The target is the His-Xaa-Ser system protein HxsD from Alteromonadales.

Target sequence: MNGIKIRDISNTEVVVIDTNMYSLAEVQASAYLYTEFASFNFKSEKDSIAVEIVSFPNSDLRADDISHLFKNQLFMESLRTTISKKTEIERNLILAYAFSNTPLVG

Starting nanobody, numbered sequentially along its chain: EVQLVESGGGLVQTGGSLRLSCTASGSTFDPIVMGWYRQVPGTQYELVAGITWWGRTTYEDSVKGRFTISRDNAKNTLYLQMNSLKPEDTGMYYCAGLTPEEEDDSWGQGTQVTVSS

The predicted pose of the binder on its target:
């Protein structure tokens, strides 16, 4: 993933997230789940967010483990967002139809 | 496009000091991770020291306590202060920077450090 590894602290990973695919809110929500194991630092780029993950010295989870878990959680957060938006749209279409005295054309 | 230019190498006696600098040329220079690598002829490259944009550092065991990496994000400059130099520190030192796009990683052409007995 990254071209340069920080060797003497296997407790540090840097991950780059495409903000055209994920929102800042999703990134933050995903990081939140792992804040007891690591600290997270963020840097905004043009179309990305760089995330520094530093696992705590007393953690059983290494930063590379946490980075994989974080990326998986990020996917799950984006799926939750997609499902929420779809349900809201369907609910709004049903309400629009119910308040119309004519059939919806589409 | 980023081009990295190292400076500060040279010949020094055992116990001496050198300060390496790495400056970028180009329109923007904002690497997330930067580091110094070295190669002794006939060996593989090894990471000497690394630093993230937020200041987290890492050092190869043999240089801990003797070398200090730092970066000045406002000046787009990376430094390596090398103290208590030993003959085994002799090698070609390269500055490197990672960007979010791995294919855009940048490497300098290197600066020679030679430590004599």
């Amino acid at each position: 993933m990254n071209g340069i590894k920080i060797r003497d602290i296997s407790n540090t990973e840097v991950v780059v997230i495409d903000t055209n695919m994920y929102s800042l809110a999703e990134v933050q929500a995903s990081a939140y789940l792992y804040t007891e194991f690591a600290s997270f630092n963020f840097k905004s780029e043009k179309d990305s967010i760089a995330v520094e993950i530093v696992s705590f010295p007393n953690s059983d989870l290494r930063a590379d483990d946490i980075s994989h878990l974080f990326k998986n959680q990020l996917f799950m957060e984006s799926l939750r967002t997609t499902i929420s938006k779809k349900t809201e749209i369907e609910r709004n279409l049903i309400l629009a139809y119910a308040f119309s005295n004519t059939p919806l054309v589409g | 496009e980023v081009q990295l230019v190292e400076s500060g190498g040279g010949l020094v006696q055992t116990g001496g000091s050198l300060r390496l600098s790495c400056t970028a040329s180009g329109s923007t220079f904002d690497p997330i991770v930067m580091g110094w690598y070295r190669q002794v002829p006939g060996t593989q490259y090894e990471l000497v020291a690394g630093i993230t944009w937020w200041g987290r550092t890492t050092y190869e065991d043999s240089v801990k306590g003797r070398f200090t990496i730092s970066r000045d994000n406002a000046k787009n400059t990376l430094y390596l202060q090398m103290n208590s130099l030993k003959p085994e520190d002799t090698g070609m030192y390269y500055c490197a920077g990672l960007t979010p796009e791995e294919e855009d990683d940048s490497w300098g052409q290197g600066t020679q450090v030679t430590v004599s007995s």

Every structure and outcome here is a computed prediction, not a laboratory measurement.

## A96L in CDR3

What is the net effect of A96L on binding, with the starting design as the reference? A predicted loss. The binder's A96 has no stable contact with the target, and with leucine there the nanobody cannot be placed with confidence. A larger side chain may crowd its surroundings, but the contacts offer no explanation. Alanine stays.

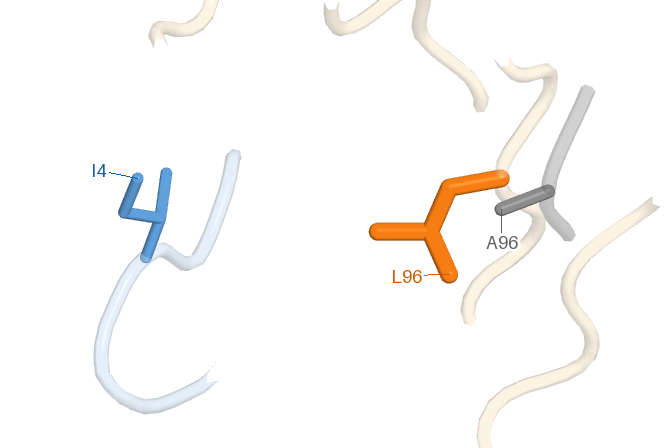
A96L near target I4, with the old side chain in gray, the new one in orange and the target in blue. Throughout, dashed lines are the polar contacts of just the one model drawn; the text goes by what most predictions agree on, which may be fewer bonds.

## I32L/T52L

True or false: the I32L/T52L mutant binds less tightly than the reference? True, according to the prediction. The binder's I32 rests against target V14 and A50, while its T52 touches target E52 and hydrogen-bonds to it. The mutant has no reliable binding geometry. Leucine lacks threonine's hydroxyl, so losing that bond is a plausible cost, though the two substitutions cannot be judged separately. Neither is kept.

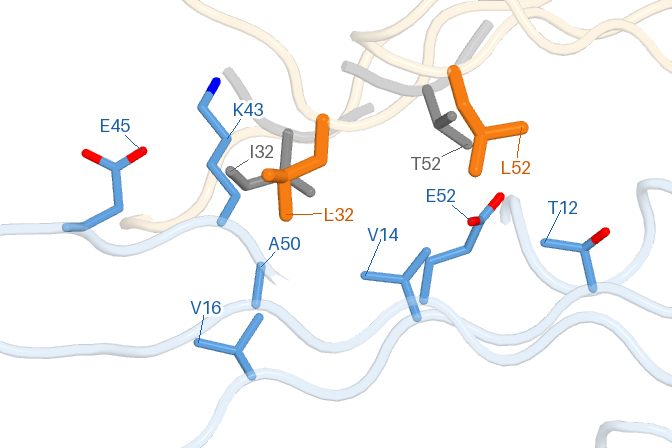
I32L/T52L with target residues including V14, A50 and E52.

## W54R/T58Q

Is W54R/T58Q a gain, a loss or neutral for binding? A computed loss. In CDR2, W54 spreads across target N41, F42, K43, A50 and E52 and hydrogen-bonds to the F42 backbone, while T58 leans on target I9. Where the mutant sits is uncertain. Arginine is probably a poor replacement for a broad aromatic ring, especially beside positively charged K43, but T58Q may contribute too. The reference stands.

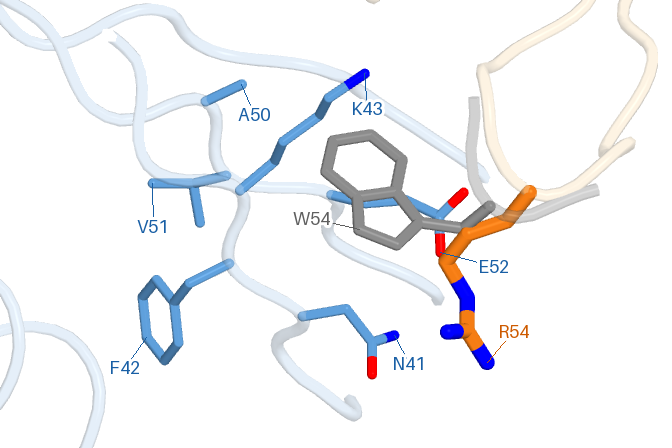
W54R among target N41, F42, K43, A50, V51 and E52.

## V33I/D105A

Does V33I/D105A make the nanobody stickier? No, it is predicted to be less sticky. V33 in CDR1 touches target V14, whereas D105 in CDR3 has no consistent partner on the target. The mutant enlarges a hydrophobic side chain and removes a negative charge, but without a trustworthy model of the complex, neither change can be blamed. The pair is dropped.

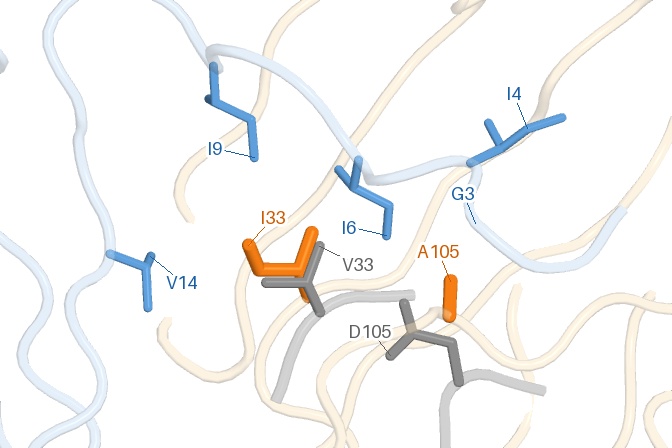
V33I/D105A with target G3, I4, I6, I9 and V14.

## D105L in CDR3

What happens to binding when D105L is introduced alone? Predicted binding decreases. The binder's aspartate makes no lasting target contact in the reference, yet the leucine mutant has no well-defined position on HxsD. The contacts leave this unexplained, though aspartate might help shape the loop. D105 is retained.

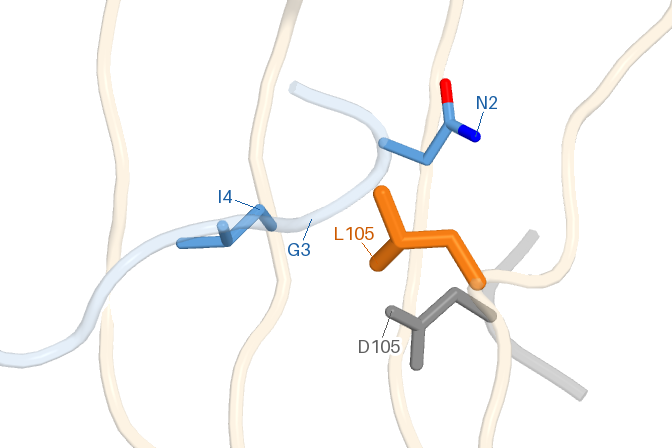
D105L beside target N2, G3 and I4.

## D30A/W54R

Would D30A/W54R outcompete the reference for the target? No, it is expected to lose. The binder's D30 forms a salt bridge with target K43, although it also lies near the like charge of target E45. Alanine gives up that bridge, and W54R again removes the broadly contacting ring. No dependable complex emerges. Both mutants containing R54 fare worse, which casts suspicion on it without isolating it. The starting design remains the reference.

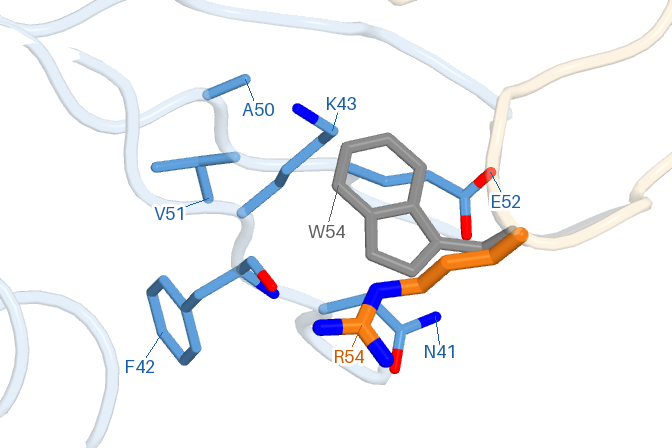
W54R, with the mutant laid onto the earlier design's pose, among target N41, F42, K43, A50 and E52.

## I32L/R56S

What is the net effect of I32L/R56S? A large gain in predicted binding. The binder's L32 meets the same target residues as isoleucine did, V14 and A50. In CDR2, R56 only grazes target I9, T12, E52 and V54, whereas the short S56 hydrogen-bonds to E52. The binder's W54 also picks up a contact with V14.

Leucine may fit the hydrophobic patch better, and serine may replace a loosely held side chain with a defined bond, but this mutant cannot divide the credit. Both substitutions enter the new reference.

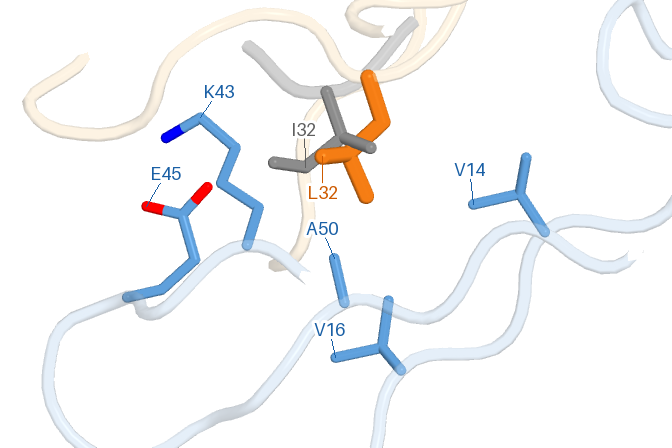
I32L with target V14, V16, K43, E45 and A50.

## S56N in CDR2

True or false: S56N binds less tightly than the reference? False; modelled binding is roughly equal. Serine's hydrogen bond to target E52 gives way to an asparagine bond with target T12 and a contact with target V54. The binder's Y37 also gains a hydrogen bond to the backbone of target I6. Position 56 seems to accept either compact polar residue, each finding its own partner. With no clear gain, serine stays.

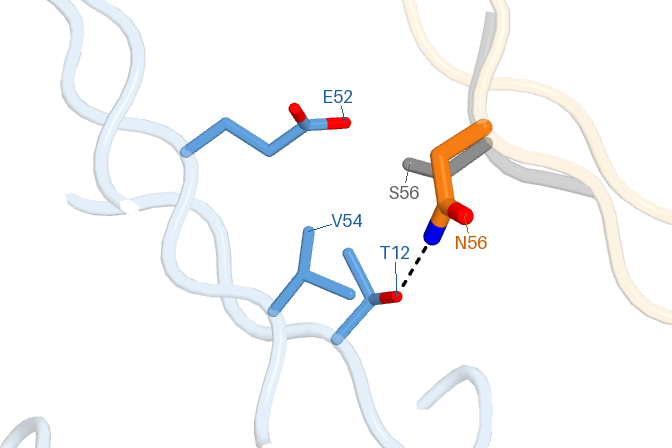
S56N beside target T12, E52 and V54.

## L32I/W53F

Is L32I/W53F a gain, a loss or neutral? A large predicted loss. The binder's I32 still touches target V14 and A50, and its F53 lies against target K43 as the tryptophan did. However, binder W54 loses its contact with V14, the one that appeared with I32L/R56S. This hints that the shape of residue 32 influences neighboring packing, although the smaller ring at 53 could also cost something. The reference is unchanged.

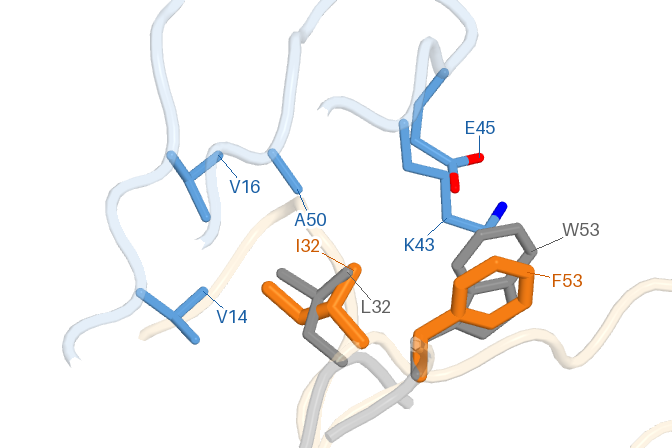
L32I/W53F with target V14, V16, K43, E45 and A50.

## L32I/V33I

Does L32I/V33I make the binder stickier? No, it is computed to be far less sticky. In the reference, L32 meets target V14 and A50, and V33 meets target I6 and V14. The mutant cannot be positioned reliably. Adjacent isoleucines, both branched close to the backbone, might fit poorly around V14, or losing leucine might be enough by itself. The pair is discarded.

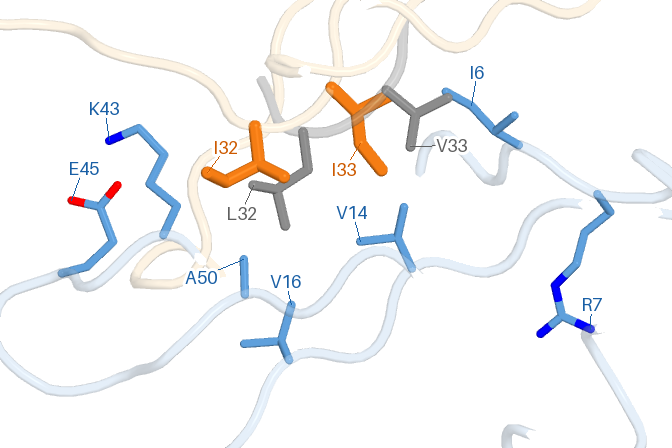
L32I/V33I with target residues including I6, R7, V14 and A50.

## D30N/G35I

What happens to binding with D30N/G35I? It decreases in the prediction. The binder's D30 salt bridge to target K43 dwindles to a faint touch from neutral N30. Its G35 only brushes target I6, and the bulkier I35 finds no steady partner. Elsewhere, binder T52 loses its packing against target E52, and W54 loses its hydrogen bond to the target F42 backbone. Lost charge pairing and added bulk are both plausible causes, and neither substitution is kept.

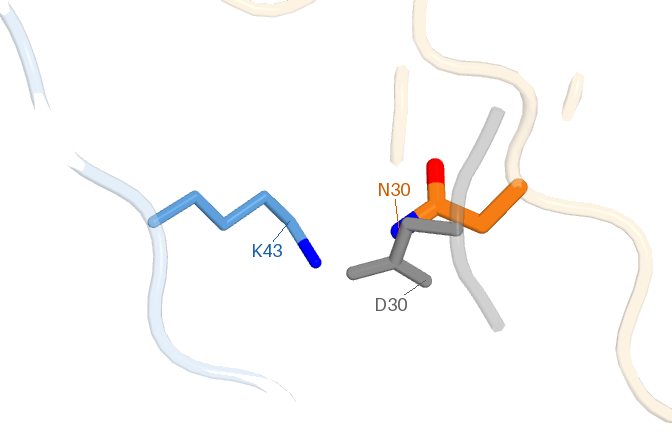
D30N beside target K43.

## L32V/D105E

Would L32V/D105E outcompete the reference? No, it is predicted to lose by a wide margin. Where the binder's L32 sits against target V14 and A50, the shorter valine only skims K43 and A50, and binder W54 again loses V14.

In this reference, the binder's D105 contacts target K5 and I6 and hydrogen-bonds to the I6 backbone. E105 keeps the charge but merely grazes target I4. Side-chain length may matter at both sites, and the reference holds.

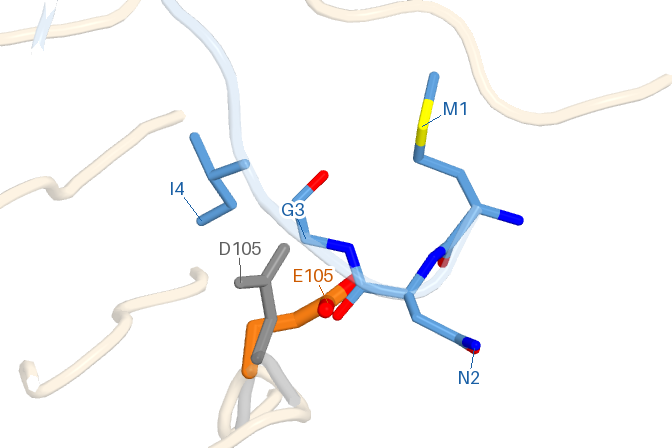
D105E, with the old binder laid onto the new pose, near target M1, N2, G3 and I4.

## P100A in CDR3

What is the net effect of P100A? Essentially none on predicted binding. The binder's proline rests against target V16 and E45, and alanine keeps both contacts. A small nonpolar side chain apparently suffices here, with no evident need for proline's rigid ring. P100 stays in the reference.

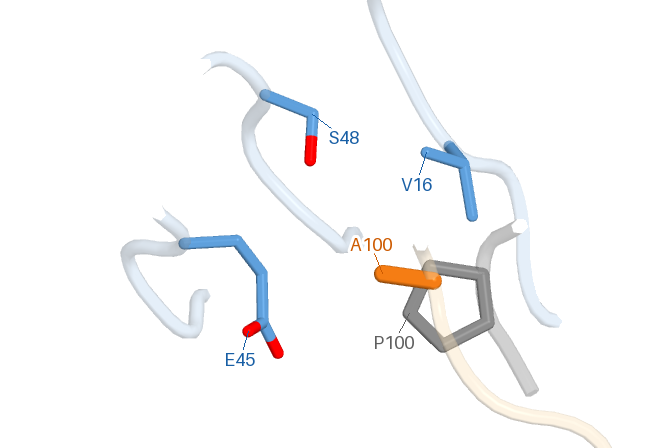
P100A with target V16, E45 and S48.

## V33I in CDR1

True or false: V33I alone binds less tightly than the reference? False; it is predicted to bind more tightly. I33 keeps valine's contacts with target I6 and V14 and also reaches R7, suggesting that the extra carbon fills useful space. In the framework, Y37 trades target I4 for K5 and a hydrogen bond to the I6 backbone, while target M1 shifts from binder Y45 and W107 to E46. V33I is carried forward.

L32I/V33I, made from the same reference, differs from this mutant only at position 32. Its large predicted loss therefore points to L32I.

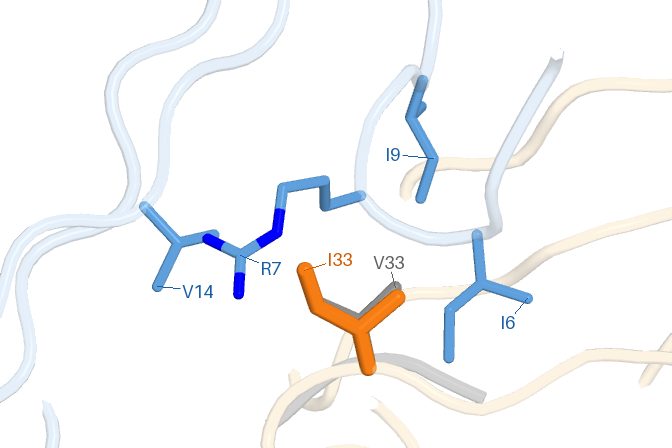
V33I among target I6, R7, I9 and V14.

## T58E/Y59M

Is T58E/Y59M a gain, a loss or neutral? A predicted gain. The binder's E58 preserves threonine's contact with target I9 and adds hydrogen bonds to both the backbone and side chain of target S10. Residue 59 has no persistent target contact as either tyrosine or methionine. Glutamate's longer reach and hydrogen-bond-accepting carboxylate offer the more visible explanation, but an indirect effect of M59 is not excluded. Although binder E46 loses its contact with target M1, this mutant becomes the reference.

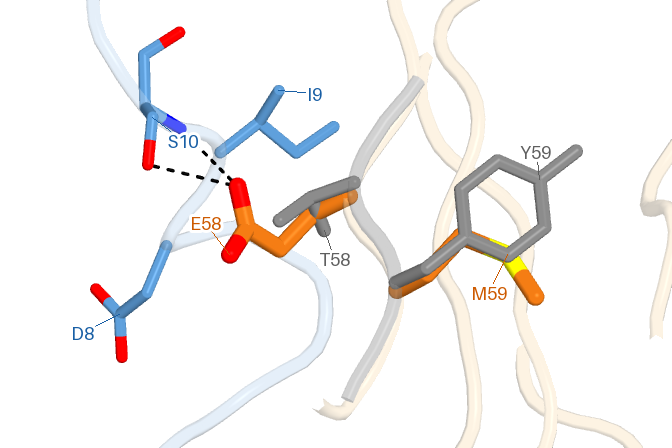
T58E/Y59M with target D8, I9 and S10.

## F29I/L32A

Does F29I/L32A make the nanobody stickier? No, the prediction makes it far less sticky. The binder's F29 lies against target E45 and K46, and its L32 covers target V14 and A50. With both side chains trimmed, no convincing complex forms in the model. Lost hydrophobic surface is a likely cause, consistent with the other replacements of L32, though F29I may share the blame. Both substitutions are rejected.

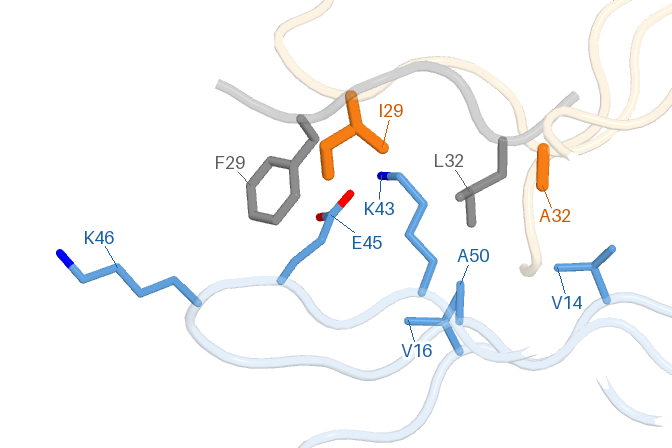
F29I/L32A with target V14, V16, K43, E45, K46 and A50.

## What HxsD wants from a binder

The best design carries I32L/V33I/R56S/T58E/Y59M. It has a confidently modelled interface and is predicted to bind far better than the start.

Final sequence: EVQLVESGGGLVQTGGSLRLSCTASGSTFDPLIMGWYRQVPGTQYELVAGITWWGSTEMEDSVKGRFTISRDNAKNTLYLQMNSLKPEDTGMYYCAGLTPEEEDDSWGQGTQVTVSS

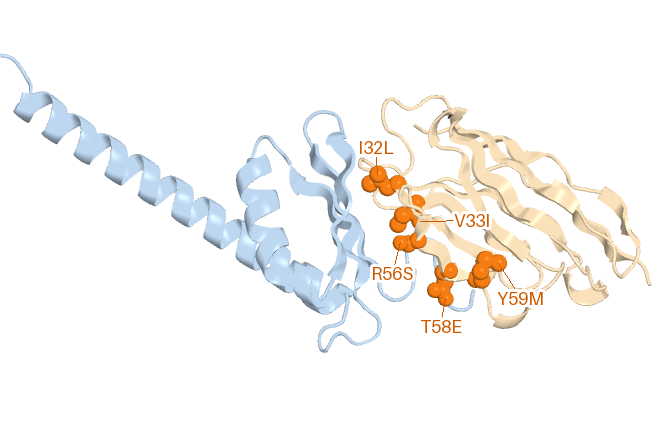
The whole final complex, with the target in pale blue, the binder in pale orange and side chains that differ from the start as orange spheres.

The predictions favor closely fitted hydrophobic side chains around target I6, V14 and A50. The clearest evidence is for leucine at binder position 32 and isoleucine at 33. Every mutant that replaces L32 fares far worse, although each also carries a second substitution.

Around that patch, the favored binder keeps aromatic F29, W53 and W54, with acidic D30 paired to target K43. Its T52 and S56 hydrogen-bond to target E52, with asparagine about as good at 56, and its E58 reaches target S10. Most of these preferences rest on paired substitutions and are less certain. The binder's Y37, L47, A96 and D105 all meet target I6 in the final model, while position 100 accepts proline or alanine.

The predictions argue against leucine at binder positions 96 and 105. More tentatively, they disfavor arginine at 54 or 56, bulk at 35, and removing the charge at 30 or the hydroxyl at 52. Even conservative swaps need care: at position 32, leucine and isoleucine can touch the same target residues yet give very different predicted binding.